# Editing a minibinder against elongation factor P

An arginine projects from the strands of elongation factor P from Erythrobacteraceae, where two acidic side chains and a leucine of an 83-residue helical minibinder meet it. Every structure and binding outcome here is computed, and none is measured.

Target sequence: MRKAFIFTVAAAQLAITPAQAQMLRTMPHGPYECALPGDASREAWLPQEKESFRIARASRYRNDQGRGTYILKGDELTFTAGPKNGEKLRRTGTNELRSINEDGSTGRLICVRVG

Starting binder: SKEELELAMLQMLNEVIDEYAEKNGVKDKEKLKKEFLAFFKKENGKPIDFTEEKDVDPQEEALKKFFGDFGKDFFKDLDSDDQ

This is the structural model for those sequences.
């Protein structure tokens, strides 16, 4: 007696749909300087030079440690390769990003495009 | 993640396609995107392995190969983007 069998035909090739592509954006090109908020008795901003990076064409970025890639899906930027791989920022303005902690909570770091 | 790197390629492709279409008068950007994706899949044979840390970026190389001189000129700015 033959039995009916089902084996999964996982032809899940990396299928990216055109709709997913349309949700992707890019940040304006150029250098982004990052800083932490100061306190009431000190400077308003505390620069974090080692967090800074440059956004380039083709969804690339670089800093003094190397280069990599990023995606901007909606308002969430994720570094997907390179020295900042895995870090996430939230776009809070045309030229402004704010860090996202690993637990998903809003971070304190603010990065702004400079000229 | 492998999904994030694939999305990064697609984001890159959108920018390249938009610029190519603007400069060359291409009317059907979606057709061009599909043609590149088919080319990339054929060139690599299998889904991309994003765990590799090589200096050569297979996504960038595929774009240079598919778009010829335009692709090569497009990526020159990545290496000399400090003005």
């Amino acid at each position: 007696m033959r039995k009916a069998f089902i084996f999964t035909v996982a032809a899940a090739q990396l299928a990216i749909t055109p709709a997913q592509a349309q949700m992707l954006r890019t940040m304006p090109h150029g250098p982004y300087e990052c800083a932490l908020p100061g306190d009431a008795s000190r400077e308003a901003w505390l620069p974090q030079e080692k967090e800074s990076f440059r956004i380039a064409r083709a969804s690339r970025y670089r800093n003094d440690q190397g280069r990599g890639t990023y995606i901007l899906k909606g308002d969430e930027l994720t570094f997907t390769a390179g020295p900042k791989n895995g870090e996430k920022l939230r776009r809070t303005g045309t030229n402004e990003l704010r860090s996202i902690n690993e637990d998903g909570s809003t971070g304190r770091l603010i990065c702004v495009r400079v000229g | 993640s492998k999904e994030e790197l694939e999305l990064a390629m697609l984001q890159m492709l959108n920018e390249v396609i938009d610029e190519y279409a603007e400069k060359n008068g291409v009317k059907d950007k979606e057709k061009l995107k599909k043609e590149f994706l088919a080319f990339f899949k054929k060139e690599n044979g299998k889904p991309i392995d994003f765990t590799e840390e090589k200096d050569v970026d297979p996504q960038e190389e595929a774009l240079k190969k598919f778009f010829g001189d335009f692709g090569k000129d497009f990526f020159k700015d990545l290496d000399s983007d400090d003005q």

That arginine is the target's R60. With R57, R62 and R67 it forms a basic face, met mainly by binder helices 3 and 4, while helix 1 lies along target L14, I16, A58, S59, I71 and T80. Each mutant is made from the incumbent, the best design so far. Edited residues always belong to the binder, and their contact partners to the target.

1. Binder E4 and E6 in helix 1 rest on target T80 and L14, respectively, and D55 in helix 3 grazes R67. What does E4L+E6R+D55Y do? Result: Computed binding goes up, and this mutant becomes the incumbent. The binder shifts, setting L4 against T78 and R6 lightly against A12 and Q13, while Y55 has no steady partner. Binder A8, M12 and E53 gain contacts with I71, R60 and A81, respectively. Shedding acidic side chains near uncharged surface may help, but no edit can be credited alone.

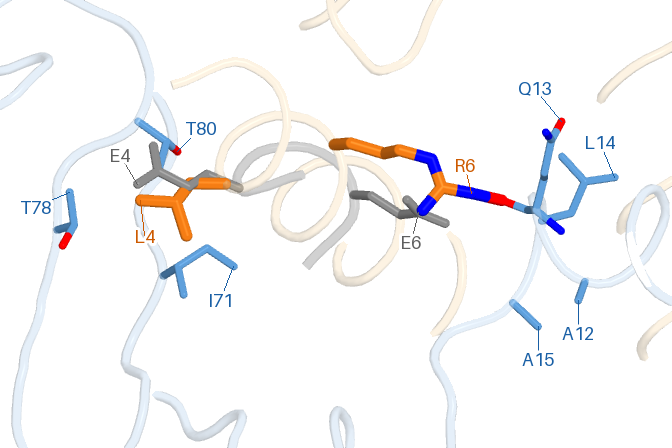
E4L+E6R near target Q13, L14, T78 and T80, with old side chains gray, new ones orange and target residues blue. Dashes in these pictures mark polar contacts in a single prediction; the description keeps to bonds found in a majority of the models.

2. Binder F74 in helix 4 lies against target R57 and A58. How does F74D fare? Result: It ranks far worse. D74 still touches R57 but leaves A58, and binder D57 and L78 lose contacts with R60. An acid might seem suited to this basic face, yet it apparently cannot replace the ring's broad nonpolar surface.

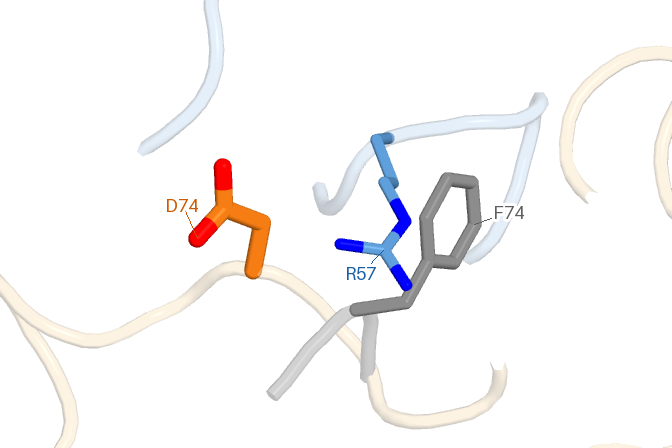
F74D beside target R57, with the old binder laid onto the new pose.

3. Binder Q11 in helix 1 touches target L24 and hydrogen-bonds to S59. What follows from Q11V? Result: Computed binding drops sharply, and the binder cannot be placed reliably. Valine is short, nonpolar and branched near the backbone, so it may suit both the helix and the surface around S59 poorly.

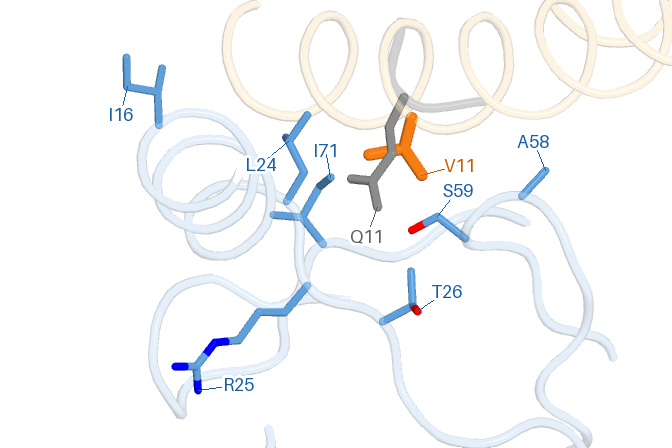
Q11V among target L24, T26, S59 and I71.

4. Binder R6 only brushes target A12 and Q13. What is the effect of R6I? Result: The mutant scores far below the incumbent, with no dependable binding geometry. Such light contacts do not explain so large a loss, though arginine's reach or charge may matter.

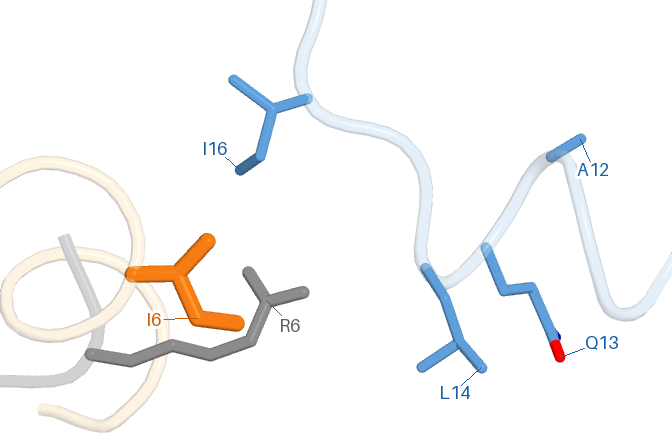
R6I near target A12, Q13, L14 and I16.

5. Binder M12 in helix 1 sits against target A58 and R60, and L37 in helix 2 against L14. How does M12S+L37M compare? Result: It ranks far worse, and its placement is uncertain. Serine may be too small to fill methionine's space, but the edit at 37 could also contribute.

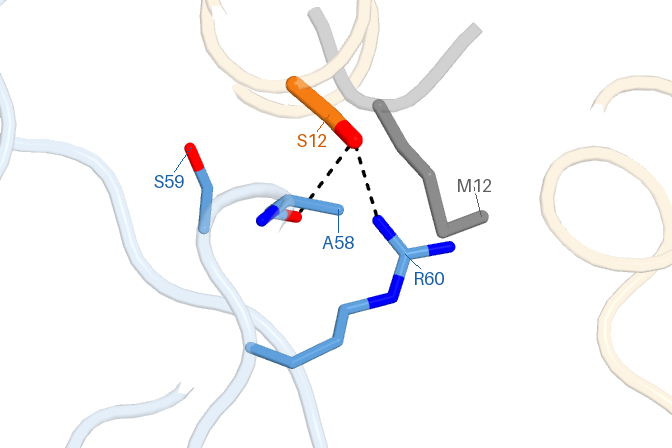
M12S beside target A58, S59 and R60.

6. Binder D79 in helix 4 forms a salt bridge with target R67. What happens with D79W? Result: The edit is predicted to diminish binding. W79 spreads across R54, A56, R60, Y61, R62 and R67, while binder L78 loses Y61 and R62. The ring seems to take surface from its neighbour while giving up a charge pair.

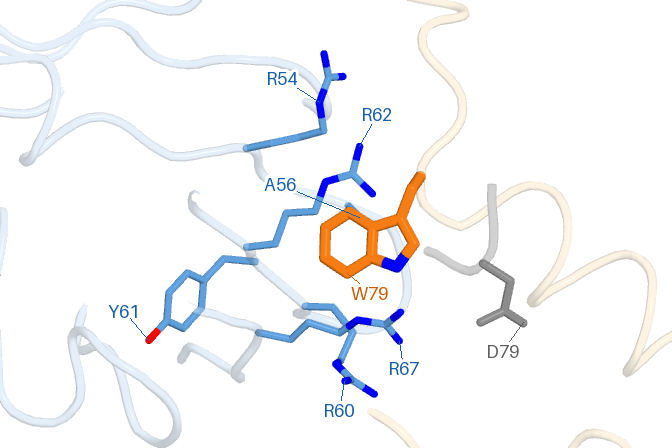
D79W near target R60, Y61, R62 and R67, with the old binder laid onto the new pose.

7. Binder R6, lightly touching target A12 and Q13, began as glutamate. What does the reversal R6E do? Result: Computed binding goes down steeply, leaving no trustworthy pose. This isolates one edit of the first mutant and suggests that arginine matters in the incumbent, although the contacts do not show why.

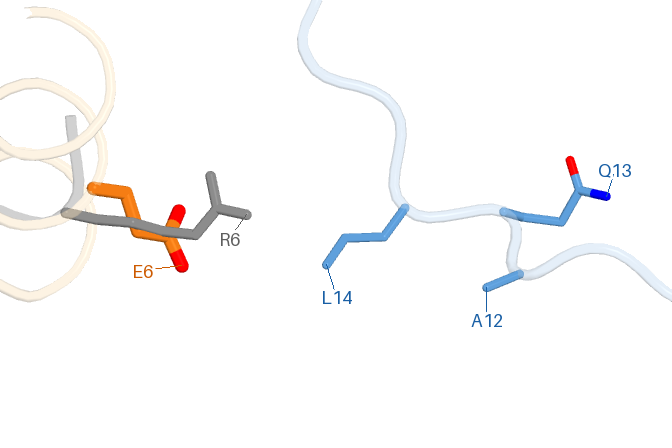
R6E beside target A12, Q13 and L14.

8. Binder E3 in helix 1 grazes target Q20, and M12 rests on A58 and R60. Where does E3Q+M12F rank? Result: It ranks far worse, and the model settles on no clear arrangement. A rigid ring may fit badly where flexible methionine lies, though E3Q is not tested separately.

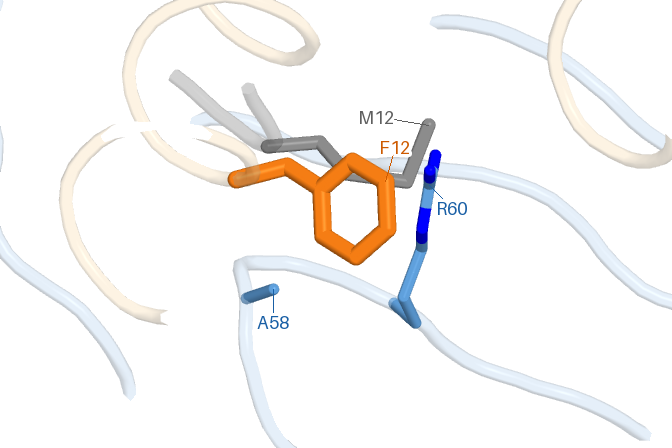
M12F beside target A58 and R60.

9. Binder E15 in helix 1 touches target A58 and hydrogen-bonds to its backbone, while K33 in helix 2 has no steady partner. What comes of E15R+K33R? Result: The pair is predicted to diminish binding greatly, and the pose becomes unreliable. Arginine at 15 is the likelier cause, since it removes a hydrogen-bond acceptor and brings positive charge near target R57.

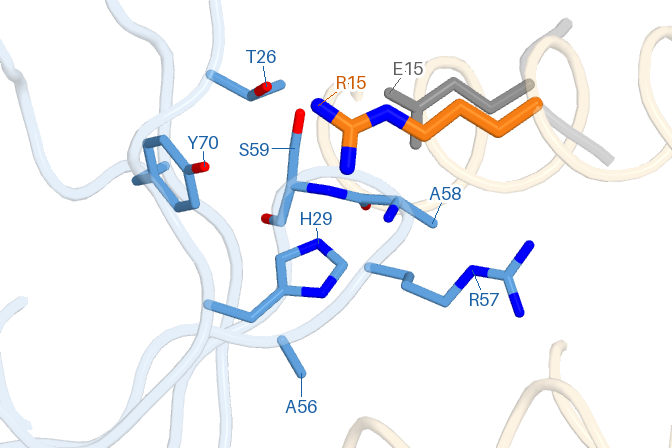
E15R near target H29, R57 and A58, with the mutant laid onto the earlier design's pose.

10. Binder E3 and R6 lightly touch target Q20 and the A12–Q13 pair, respectively, and M12 meets A58 and R60. How does E3L+R6N+M12D fare? Result: It scores far below the incumbent and cannot be docked with confidence. Losing either the arginine or methionine's nonpolar bulk could be responsible.

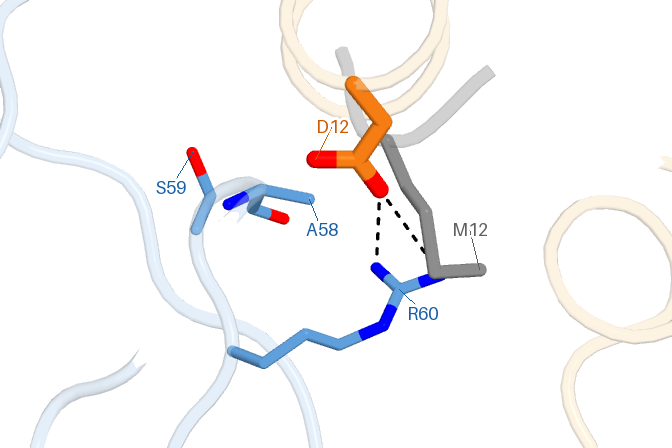
M12D beside target A58, S59 and R60.

11. Binder D77 in helix 4 skims target H29, R54, A56 and R57. What does D77W do? Result: Computed binding falls a long way. W77 lies on R57 and hydrogen-bonds to it through its own backbone, but the binder shifts, breaking the contacts of L4 with T78 and A8 with I71, and Q11's bond to S59. Making room for the ring probably unseats helix 1.

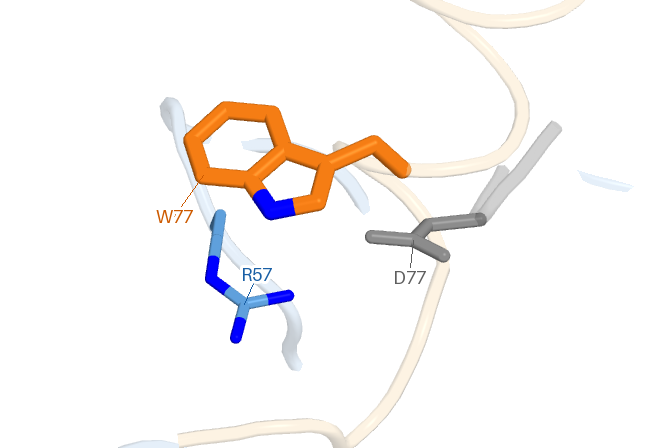
D77W beside target R57, with the old binder laid onto the new pose.

12. Binder Q11 meets target L24 and S59, and M12 meets A58 and R60. What about Q11G+M12L? Result: The mutant ranks far worse, with no credible placement. Glycine removes a side chain and may loosen the helix, while branched leucine may not reproduce methionine's fit.

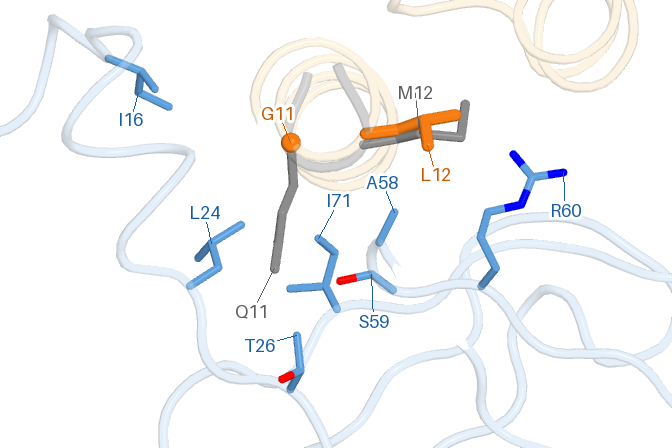
Q11G+M12L among target L24, A58, S59 and R60.

13. Binder A8 in helix 1 rests on target I71. In helix 3, E53 touches A81 and bonds to the G82 backbone, and V56 grazes R60, T69 and A81. How does A8I+E53F+V56D compare? Result: It scores far lower, and its pose is unresolved. Crowding at 8, a lost hydrogen bond at 53 and a new charge at 56 are all plausible causes.

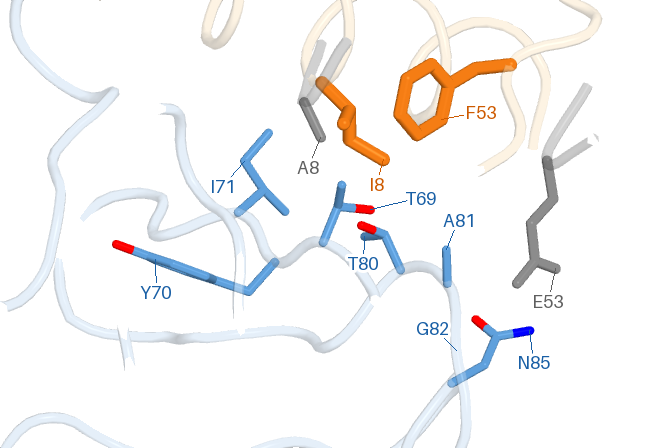
A8I+E53F near target T69, I71, A81, G82 and N85.

14. Binder Q11 touches target L24 and bonds to S59, while E22, further along helix 1, has no steady partner. What is the effect of Q11N+E22A? Result: The pair is predicted to boost binding and is carried forward in a new incumbent. N11 keeps the S59 bond, binder E53 gains one to N85, and the salt bridges to R60 and R67 rearrange. The shorter amide may seat the helix better, but E22A could share the credit.

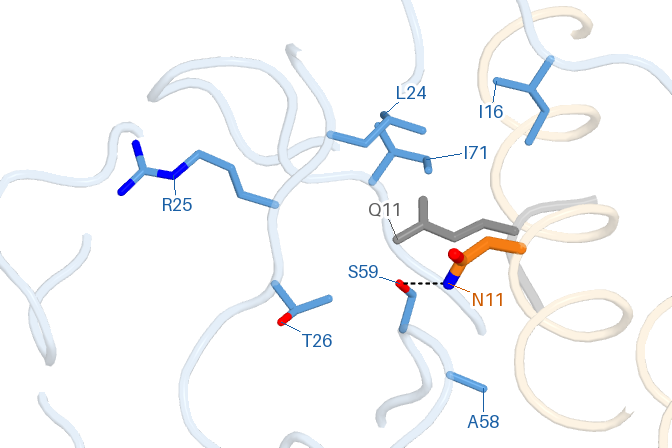
Q11N among target L24, T26, A58 and S59.

15. Binder N11 now hydrogen-bonds to target S59. What happens with N11Y? Result: Computed binding is about unchanged, and the incumbent keeps asparagine. Y11 lies against T26, A58 and S59 without that bond, which suggests that added packing can stand in for it.

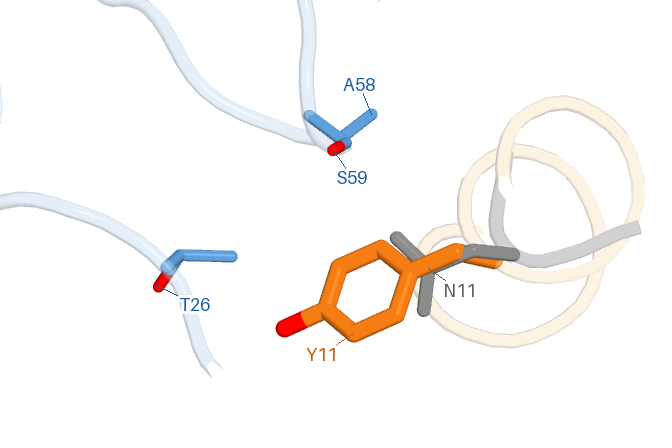
N11Y beside target T26, A58 and S59.

16. Binder Q59 in helix 3 makes no lasting contact with the target. Where does Q59L rank? Result: It ranks better and becomes the incumbent. L59 has no steady partner either, but binder R6, D49 and F50 gain contacts with target Q13, while D57 and E61 lose salt bridges to R67. The effect appears indirect, perhaps through leucine steadying the binder's fold.

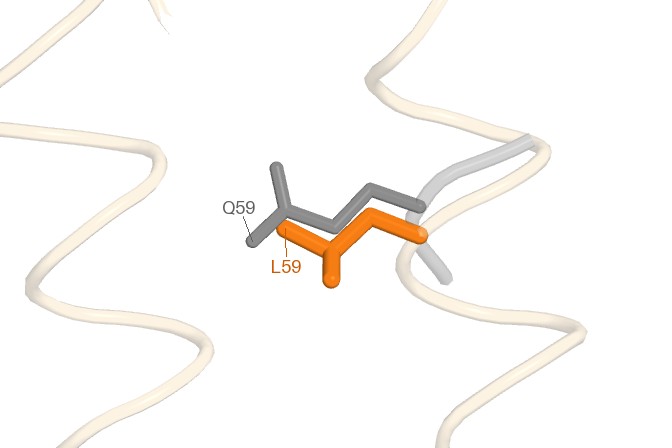
Q59L, with no target residue close enough to be drawn.

17. Binder D81, in a loop near the chain's end, brushes target R54 and R62. What does D81Y do? Result: It scores about level with the incumbent and is not kept. Y81 settles against R62, but this peripheral contact seems to add little.

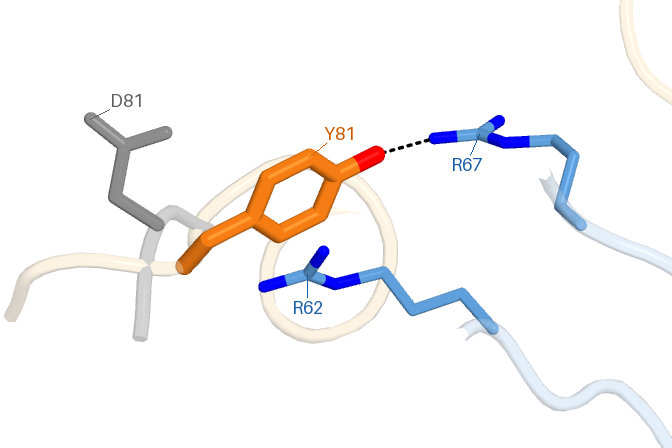
D81Y near target R62 and R67.

18. In helix 1, binder L5 rests on target T80 and L10 on L14 and I16, while loop residue D82 grazes R54. How does L5P+L10G+D82L fare? Result: Computed binding goes down sharply. None of the new residues holds a steady contact, and binder R6 and D49 lose their bonds to Q13. Proline and glycine both strip away leucine packing and tend to disrupt helices, which probably explains much of the loss.

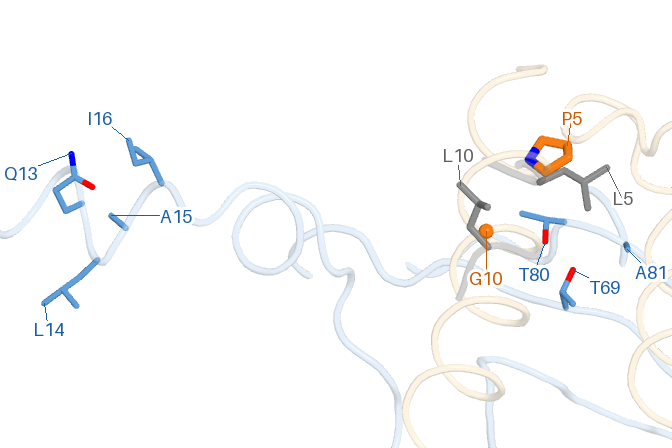
L5P+L10G near target Q13, L14, I16 and T80.

19. Binder L10 lies against target L14 and I16, and loop residue D49 hydrogen-bonds to Q13. What follows from L10Q+D49P? Result: The mutant ranks worse. Q10 only skims I16, P49 has no steady partner, and the hydrogen bonds from binder E3 to Q20 and R6 to Q13 disappear. A polar amide likely suits the hydrophobic patch poorly, and proline cannot make aspartate's bond, so either edit may contribute.

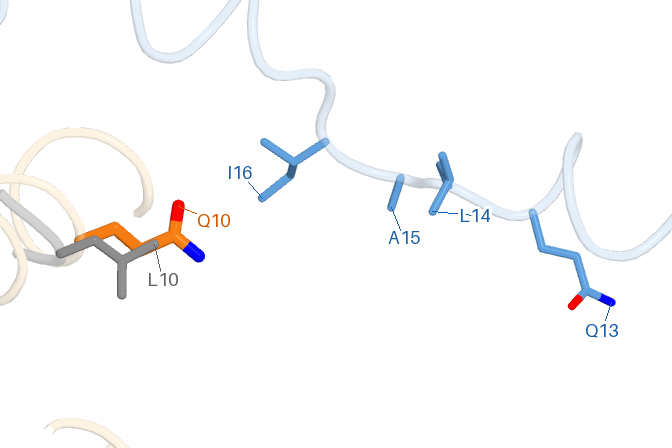
L10Q beside target Q13, L14, A15 and I16.

The best design overall is mutant 16, carrying E4L+E6R+Q11N+E22A+D55Y+Q59L. It ranks far better than the start, and its interface is predicted with confidence.

Final binder: SKELLRLAMLNMLNEVIDEYAAKNGVKDKEKLKKEFLAFFKKENGKPIDFTEEKYVDPLEEALKKFFGDFGKDFFKDLDSDDQ

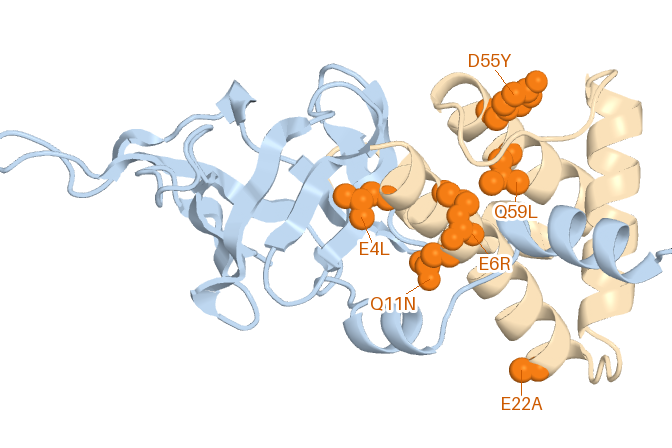
The whole final complex, with the target pale blue, the binder pale orange and side chains that differ from the start as orange spheres.

The predictions favor an intact helix 1 with a nonpolar face: binder L4 and L5 on target T78 and T80, L7 and a small A8 on I71, L10 on L14 and I16, and M12 on A58 and R60. Every mutant replacing M12 ranks far worse, though each also carries other edits. Among the binder's polar positions, the predictions favor arginine at 6, which bonds to the target backbone at Q13 and A15, and glutamate at 15, which bonds to that of A58. Position 11 can meet target S59 with an amide or a tyrosine ring.

On the basic face, the favored design combines charge pairing with packing. Binder E19, D57, E60 and D79 pair with target R57, R60 and R67, while binder F74 and L78 supply nonpolar surface. Elsewhere, binder D49 and F50 hold target Q13, E53 bonds to G82 and N85, and leucine is favored at 59 without a steady contact of its own. The predictions argue against tryptophan at 77 or 79, aspartate at 74, valine at 11 and isoleucine or glutamate at 6. Less certainly, because those edits come in combinations, they also disfavor arginine at 15 and proline or glycine in helix 1.